An arginine on a surface loop, flanked by a proline and a tyrosine, is the landmark of this site on a bacterial 3D domain-containing protein, which is the target of a 93-residue minibinder. Every structure and outcome here is computed, so effects on binding are a model's educated guesses rather than measurements.

Target sequence: MDIVAALTITMTVFFYAPEAGGINGDLIMADGTEARIGYCSCGPRYPFGTVFELLVDMRPFGMPQTYECRDRGGKIGNYTLDLVIRTGDLKEDLRIAREWGKRRVAVRVWQNWEHYVAGQAERDASPSATEEGGYAPALPHR

Starting binder: DELVFYDEETGLEYYLRRMEESPLSLEIFKRLLENNEDEDEEEGLYQADGKYAAKIGETEDYEIFTVTIGNSFYYVAYDPKDETLYIDYEMIN

The predicted pose of the binder on its target:
Amino acid sequence: MDIVAALTITMTVFFYAPEAGGINGDLIMADGTEARIGYCSCGPRYPFGTVFELLVDMRPFGMPQTYECRDRGGKIGNYTLDLVIRTGDLKEDLRIAREWGKRRVAVRVWQNWEHYVAGQAERDASPSATEEGGYAPALPHR
Amino acid sequence: DELVFYDEETGLEYYLRRMEESPLSLEIFKRLLENNEDEDEEEGLYQADGKYAAKIGETEDYEIFTVTIGNSFYYVAYDPKDETLYIDYEMIN
Repeated sequence: MDIVAALTITMTVFFYAPEAGGINGDLIMADGTEARIGYCSCGPRYPFGTVFELLVDMRPFGMPQTYECRDRGGKIGNYTLDLVIRTGDLKEDLRIAREWGKRRVAVRVWQNWEHYVAGQAERDASPSATEEGGYAPALPHR
Repeated sequence: DELVFYDEETGLEYYLRRMEESPLSLEIFKRLLENNEDEDEEEGLYQADGKYAAKIGETEDYEIFTVTIGNSFYYVAYDPKDETLYIDYEMIN
């Protein structure tokens, strides 16, 4: 609550398609919830509920910018994210996962959704007026 | 008794409290570190018997860890000299 957005860190990001495994264990995250787009596996540094905001444009893949960690993996370290892809079409899931491959991505880490929402509300309420008289051209106005 | 930990990687700040009774005992914590099943032995990462830990930093007197057991998550400050744990935790169902 008192903490605004953390620093940006670089992470290695993959997609995984839980339906490709064909077993129920692949479909259930460690917290017991069903795997779905917008969830990820993350390293043990972060509690479940941590939100990762990818700072690369995900629109070309039709995927969200933010992912909530709900799972661990034996090969998922603190600088790795494994994003759920589950569109309901396994062929499409695999196509997206293969096209994305393995990418190094600038990521902003938020403690939870409430923290993320508060940070976005602060930006919307004071886009450039709170920053001294200059507004960085790269910042969105919305 | 409170400890403050600043995570330099993310810029987030954490407050840890010493707990009189805790679902995470010193014995369980030490066993997780000693029985690490991570074959790659990636720096500061530990896993055993479905439990995970990460060493996320240290202060002059304490080693700072996270610990995941099932749906439970703990921030742990461990004083190896006194074998004392300071824990802050949240339960997620």

At the outset, the binder's Asp7 forms a salt bridge with that arginine, the target's Arg45, and binder strands lie across the target's Pro44 to Phe48. Each step edits the reference, meaning the best design so far, and is compared with it.

What happens when E9R and E13A are made together?

Prediction: The pair is very harmful, leaving no dependable model of the complex. In the reference, the binder's loop residue Glu9 rests against the target's Arg45 and hydrogen-bonds to its Tyr79, while Glu13 only grazes the target. An arginine at position 9 may be repelled by Arg45, though neither edit is tested alone.

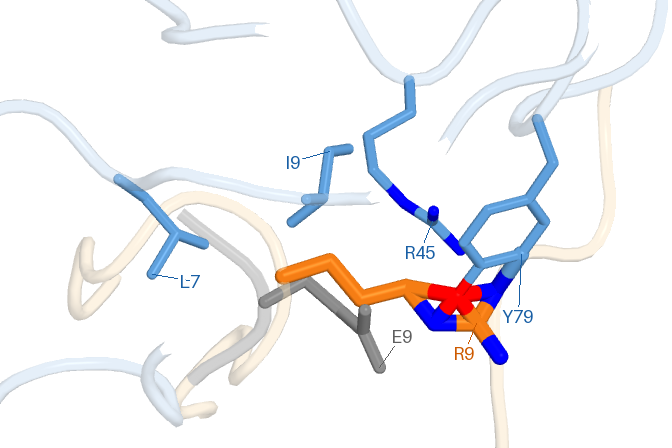
E9R is shown with the target's Arg45 and Tyr79, the old side chain gray, the new one orange and target residues blue. Each close-up shows one of several predicted models, with close polar atoms joined by dashes; the text follows the consensus of the predictions, so the two can differ.

How does the binder respond to L45Y with A54V?

Prediction: This step is also very harmful, and the binder's placement becomes uncertain. Its Leu45 and Ala54, on neighboring strands, both lie against the target's Pro44. Both replacements are larger, so either may crowd the proline's rigid ring.

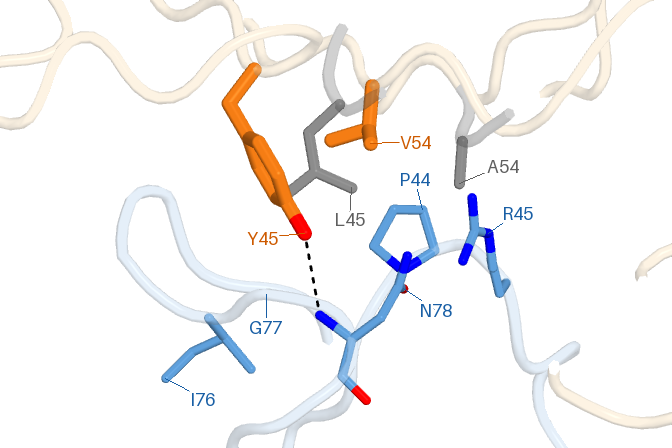
L45Y and A54V are shown with the target's Pro44, Arg45 and Gly77.

What about E9R paired with L45M?

Prediction: The design fares far worse, with no reliable binding position. The edits replace the binder's Glu9, beside the target's Arg45, and its Leu45, beside the target's Pro44. Suspicion falls on the recurring E9R, but the flexible methionine could also contribute.

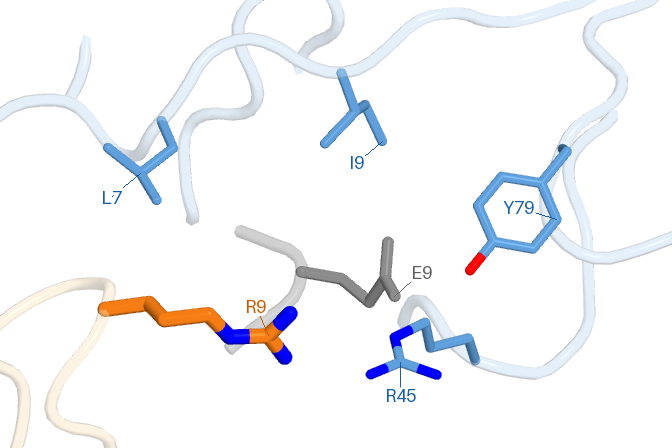
E9R is shown with the target's Arg45 and Tyr79.

What follows from E13W and F73Q?

Prediction: Together they do great harm, and the complex cannot be modelled with confidence. The binder's Phe73 sits on a strand against the target's Tyr46 and Pro47, ring surfaces that polar glutamine would probably cover poorly. The bulky tryptophan at the edge of the interface may share the blame.

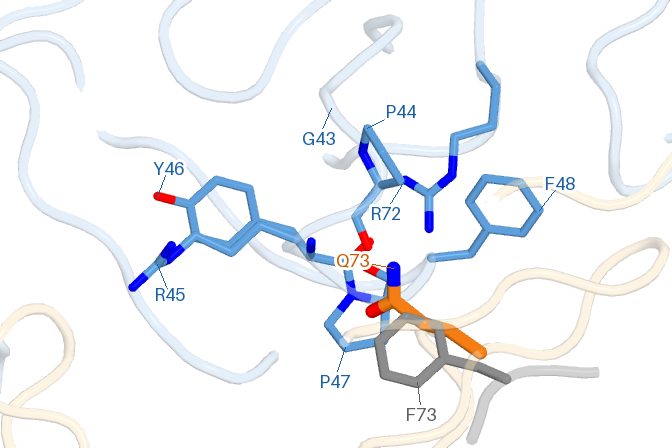
F73Q is shown with the target's Tyr46, Pro47 and Phe48.

Where do T10K and F73W lead?

Prediction: They are strongly harmful, with no settled arrangement of the two proteins. In the reference, the binder's loop residue Thr10 makes a backbone hydrogen bond to the target's Leu7 and, like Phe73, touches its Tyr46. A long, charged lysine or a larger ring could each disturb that patch.

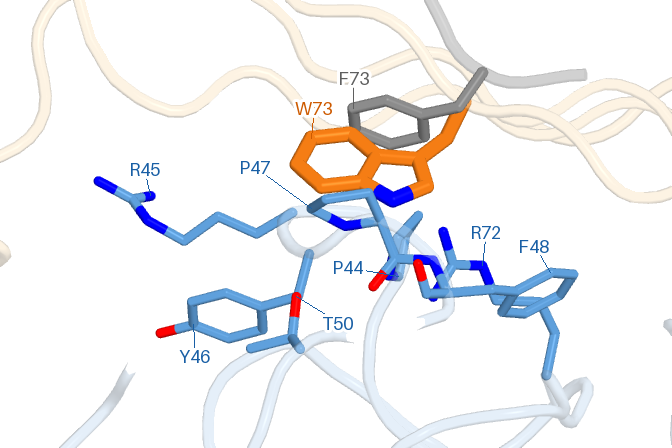
F73W is shown with the target's Tyr46, Pro47 and Phe48.

What does E90P do on its own?

Prediction: It is harmful, and the binder's position becomes doubtful. Glu90, in a loop near the binder's end, has no lasting target contact, so the contacts offer no explanation. Proline may constrain the backbone unfavorably.

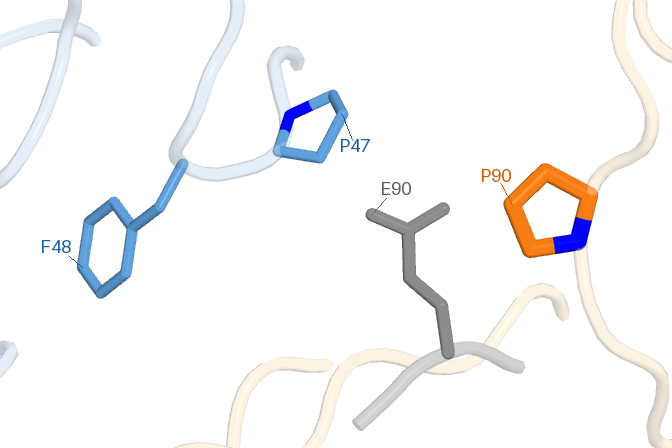
E90P is shown with the target's Pro47 and Phe48.

How does E37Y fare?

Prediction: The edit is helpful, and this design becomes the reference. The binder's Glu37 has no steady partner, whereas Tyr37 lies against the target's Gly74 and hydrogen-bonds to the backbone of its Ile76. Glycine leaves the backbone exposed, which plausibly suits a flat ring with a hydroxyl group. More of the binder's loop joins in: Glu39 meets the target's Lys75, and Glu42 touches its Gly77 and hydrogen-bonds to the backbone of Asn78.

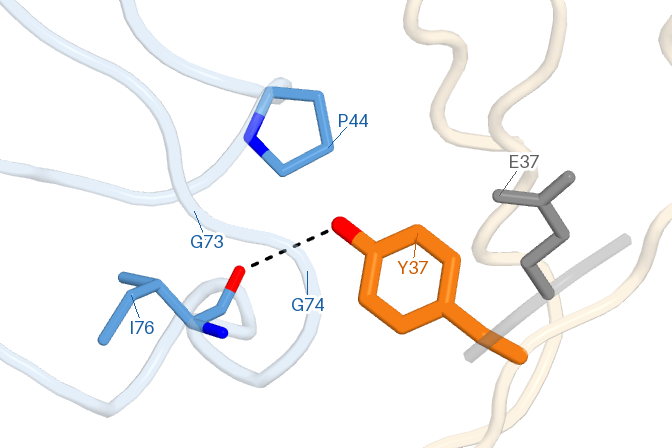
E37Y is shown with the target's Gly73, Gly74 and Ile76.

What comes of combining E9F and D38Y?

Prediction: The combination is very harmful and yields no trustworthy complex. The binder's Glu9 rests on the target's Arg45 in the reference, while its loop residue Asp38 has no regular target contact. This step cannot separate the two edits.

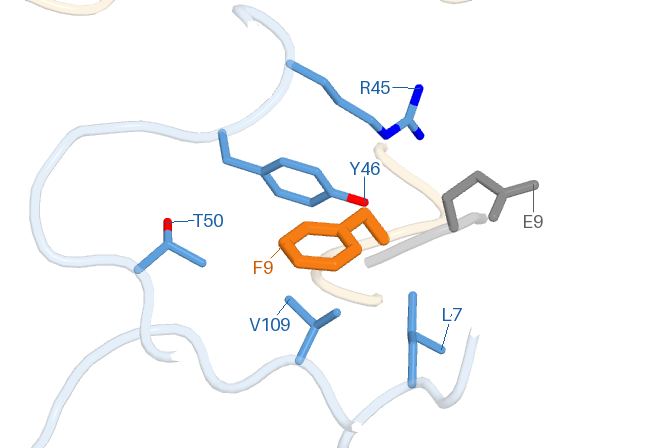
E9F is shown with the target's Arg45, Tyr46 and Val109.

And D38Y by itself?

Prediction: It is very harmful, again leaving the binder without a reliable position, so it could account for the previous step. No lost contact explains this. Aspartate often stabilizes turns, and Asp38 may shape the binder loop that presents Tyr37.

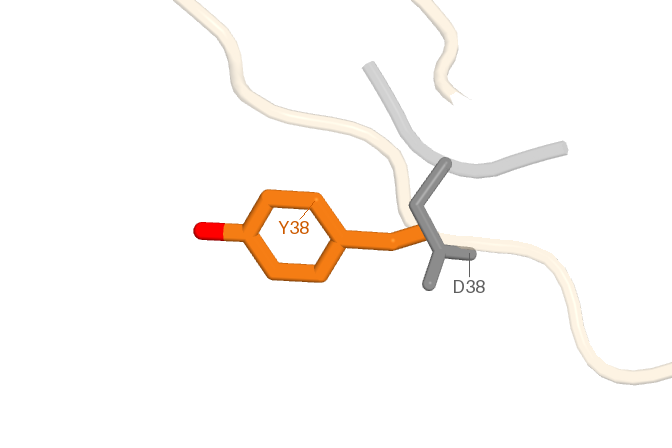
D38Y is shown, with no target residue near enough to draw.

What is the effect of F73Y?

Prediction: The edit is harmful. The binder's Phe73 touches the target's Arg45, Tyr46 and Pro47; tyrosine keeps the last two contacts and hydrogen-bonds to the Arg45 backbone. The binder's Gln47 gains contact with the target's Gly74, but its Glu9 and Thr66 stop packing against Arg45, and its Glu39 leaves the target's Lys75. Accommodating the hydroxyl seems to cost more than the new bond returns.

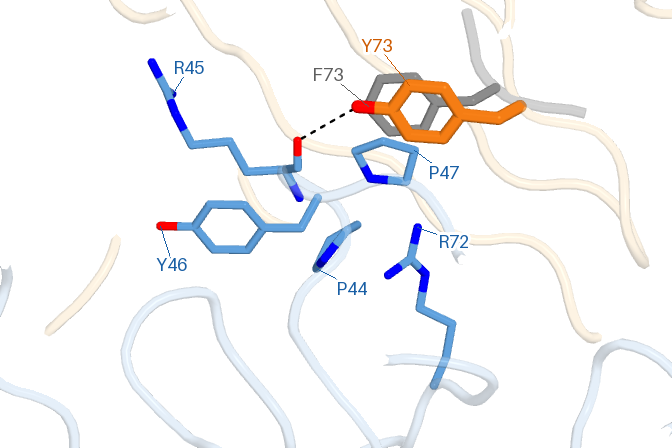
F73Y is shown with the target's Arg45, Tyr46 and Pro47.

How does D38Y behave alongside N71K?

Prediction: The harm is large, and no convincing complex emerges. The binder's loop residue Asn71 touches the target's Asp31, where a lysine could in principle form a salt bridge. Since D38Y is so damaging alone, this step says little about N71K.

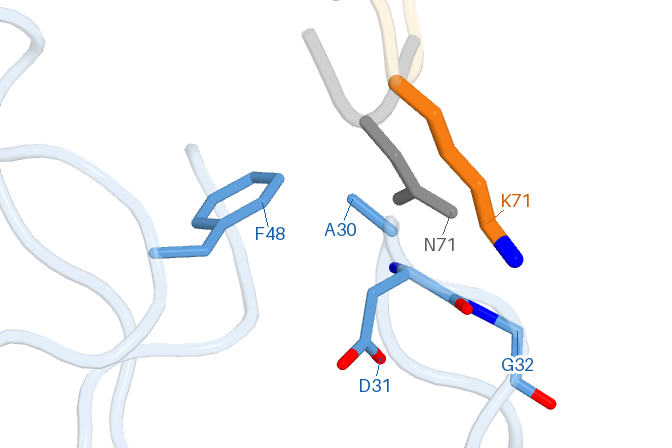
N71K is shown with the target's Ala30, Asp31 and Phe48.

What happens with A54V plus F73Y?

Prediction: This pair is very harmful, with the binder's placement unresolved. The edits alter the binder's contacts with the target's Pro44 and its Arg45 to Pro47, respectively. F73Y alone does less damage, which suggests that branched valine fits poorly where Ala54 meets the proline.

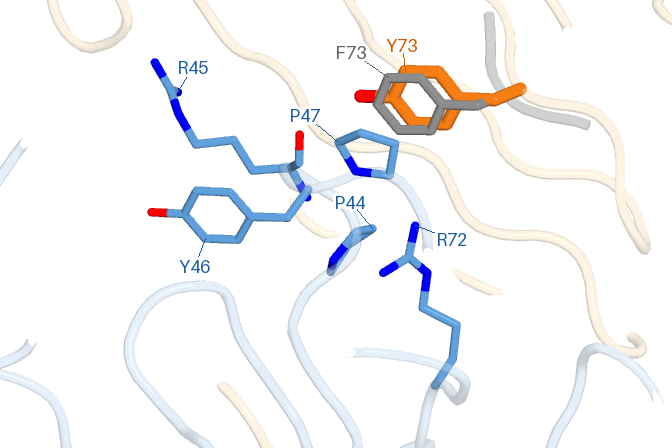
F73Y is shown with the target's Arg45, Tyr46 and Pro47.

What do E9F and D88S do together?

Prediction: They are helpful, and both enter the reference. Where the binder's Glu9 touches the target's Arg45, Phe9 reaches its Tyr46, Thr50, Val109, Trp110 and Gln111, with a backbone hydrogen bond to Gln111. The binder shifts: its Gln47 gains the target's Gly74, while its Leu12 and Thr66 lose packing against the target's Gln111 and Arg45, respectively. Binder position 88 has no steady contact before or after. Covering a largely nonpolar patch with a ring is the likelier source of the gain, although neither edit is isolated.

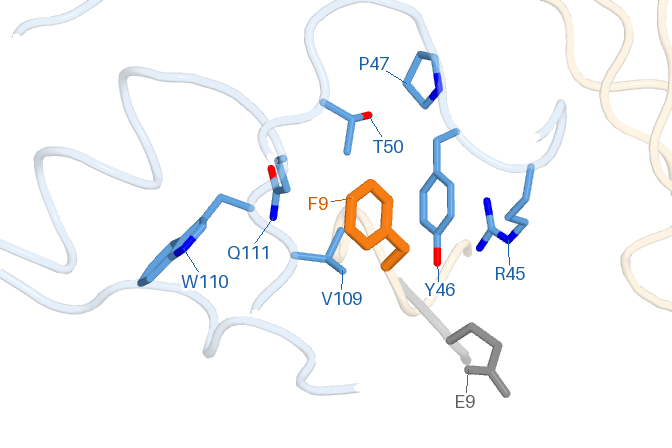
E9F is shown with the target's Tyr46, Val109, Trp110 and Gln111.

How does the design take I69V?

Prediction: The edit is harmless but brings no gain, so the reference stays. Neither isoleucine nor valine at this binder strand position engages the target. The neighboring Thr68 loses its packing against the target's Arg72, with little apparent cost.

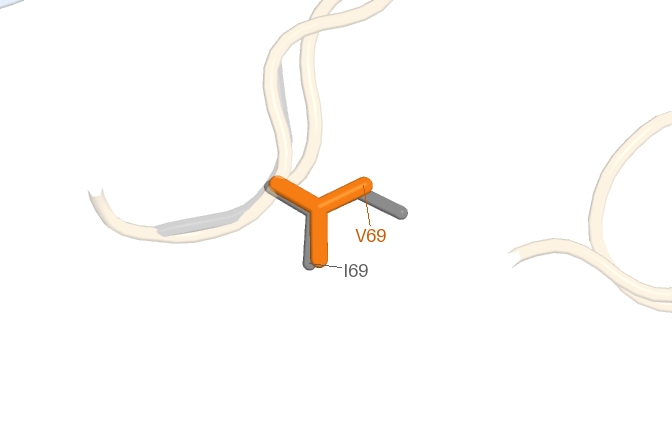
I69V is shown, with no target residue within drawing range.

What results from V4T and L45V?

Prediction: The pair is helpful and is carried forward. Position 4, on the binder's first strand, has no steady target contact either way, and its Val45 touches the target's Pro44 and Gly77 just as Leu45 does. The binder's Tyr37 now also packs against the target's Lys75 and Ile76, and its Glu43 takes over the hydrogen bond to the target's Asn78 backbone as Glu42 withdraws. The shorter valine may let this loop settle closer, but V4T could also matter.

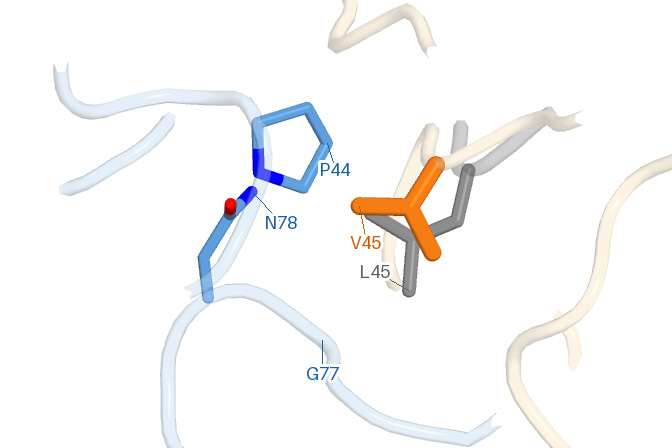
L45V is shown with the target's Pro44, Gly77 and Asn78.

What about Y37T together with A54W?

Prediction: These edits are very harmful, leaving no credible binding position. Threonine is probably too short to reproduce the contacts of the binder's Tyr37 with the target's Gly74 to Ile76. Tryptophan, meanwhile, adds bulk where the binder's Ala54 fits against the target's Pro44 and Arg45. Either could be responsible.

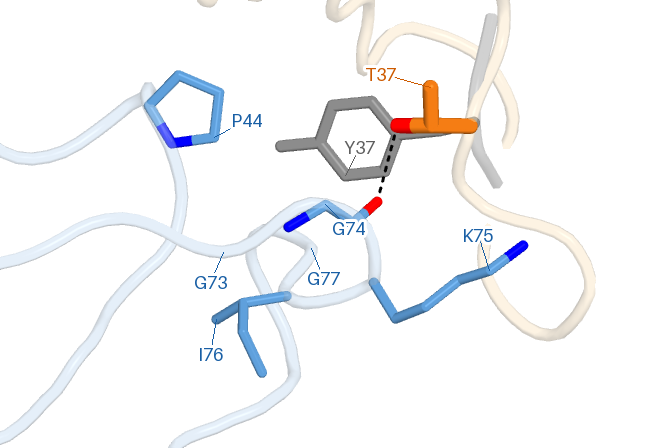
Y37T is shown with the target's Gly74, Lys75 and Ile76.

The best design overall carries V4T, E9F, E37Y, L45V and D88S. It is predicted to be far better than the start, with a confidently modelled interface.

Final binder: DELTFYDEFTGLEYYLRRMEESPLSLEIFKRLLENNYDEDEEEGVYQADGKYAAKIGETEDYEIFTVTIGNSFYYVAYDPKDETLYISYEMIN

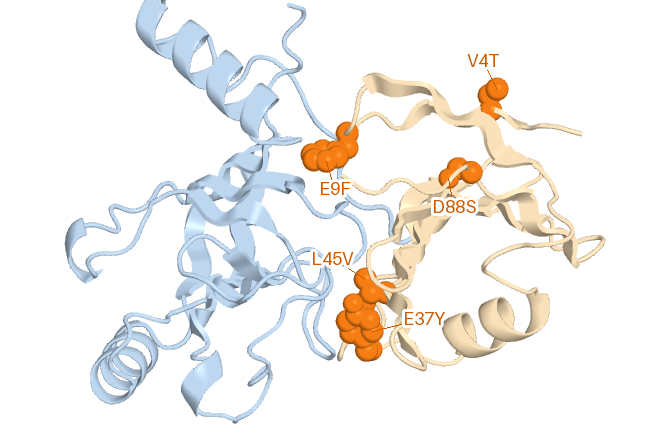
The final complex has the target in pale blue, the binder in pale orange and the changed side chains as orange spheres.

For this target, the predictions favor three aromatic anchors on the binder: Phe9 against the target's Tyr46, Val109 and Gln111; Tyr37 along its Gly74 to Ile76; and Phe73 on its Tyr46 and Pro47. Against the target's Pro44 they favor compact side chains, the binder's Val45 and Ala54. The best design also keeps polar links, though these are not tested directly: the binder's Asp7, Glu43, Thr66 and Thr68 pair with the target's Arg45, Asn78 backbone, Pro44 backbone and Arg72, respectively.

On the binder, single edits argue against tyrosine at 38 or 73 and proline at 90, so even positions without target contacts deserve care. Paired edits argue, less firmly, against a positive charge at 9 and extra bulk at 45 or 54.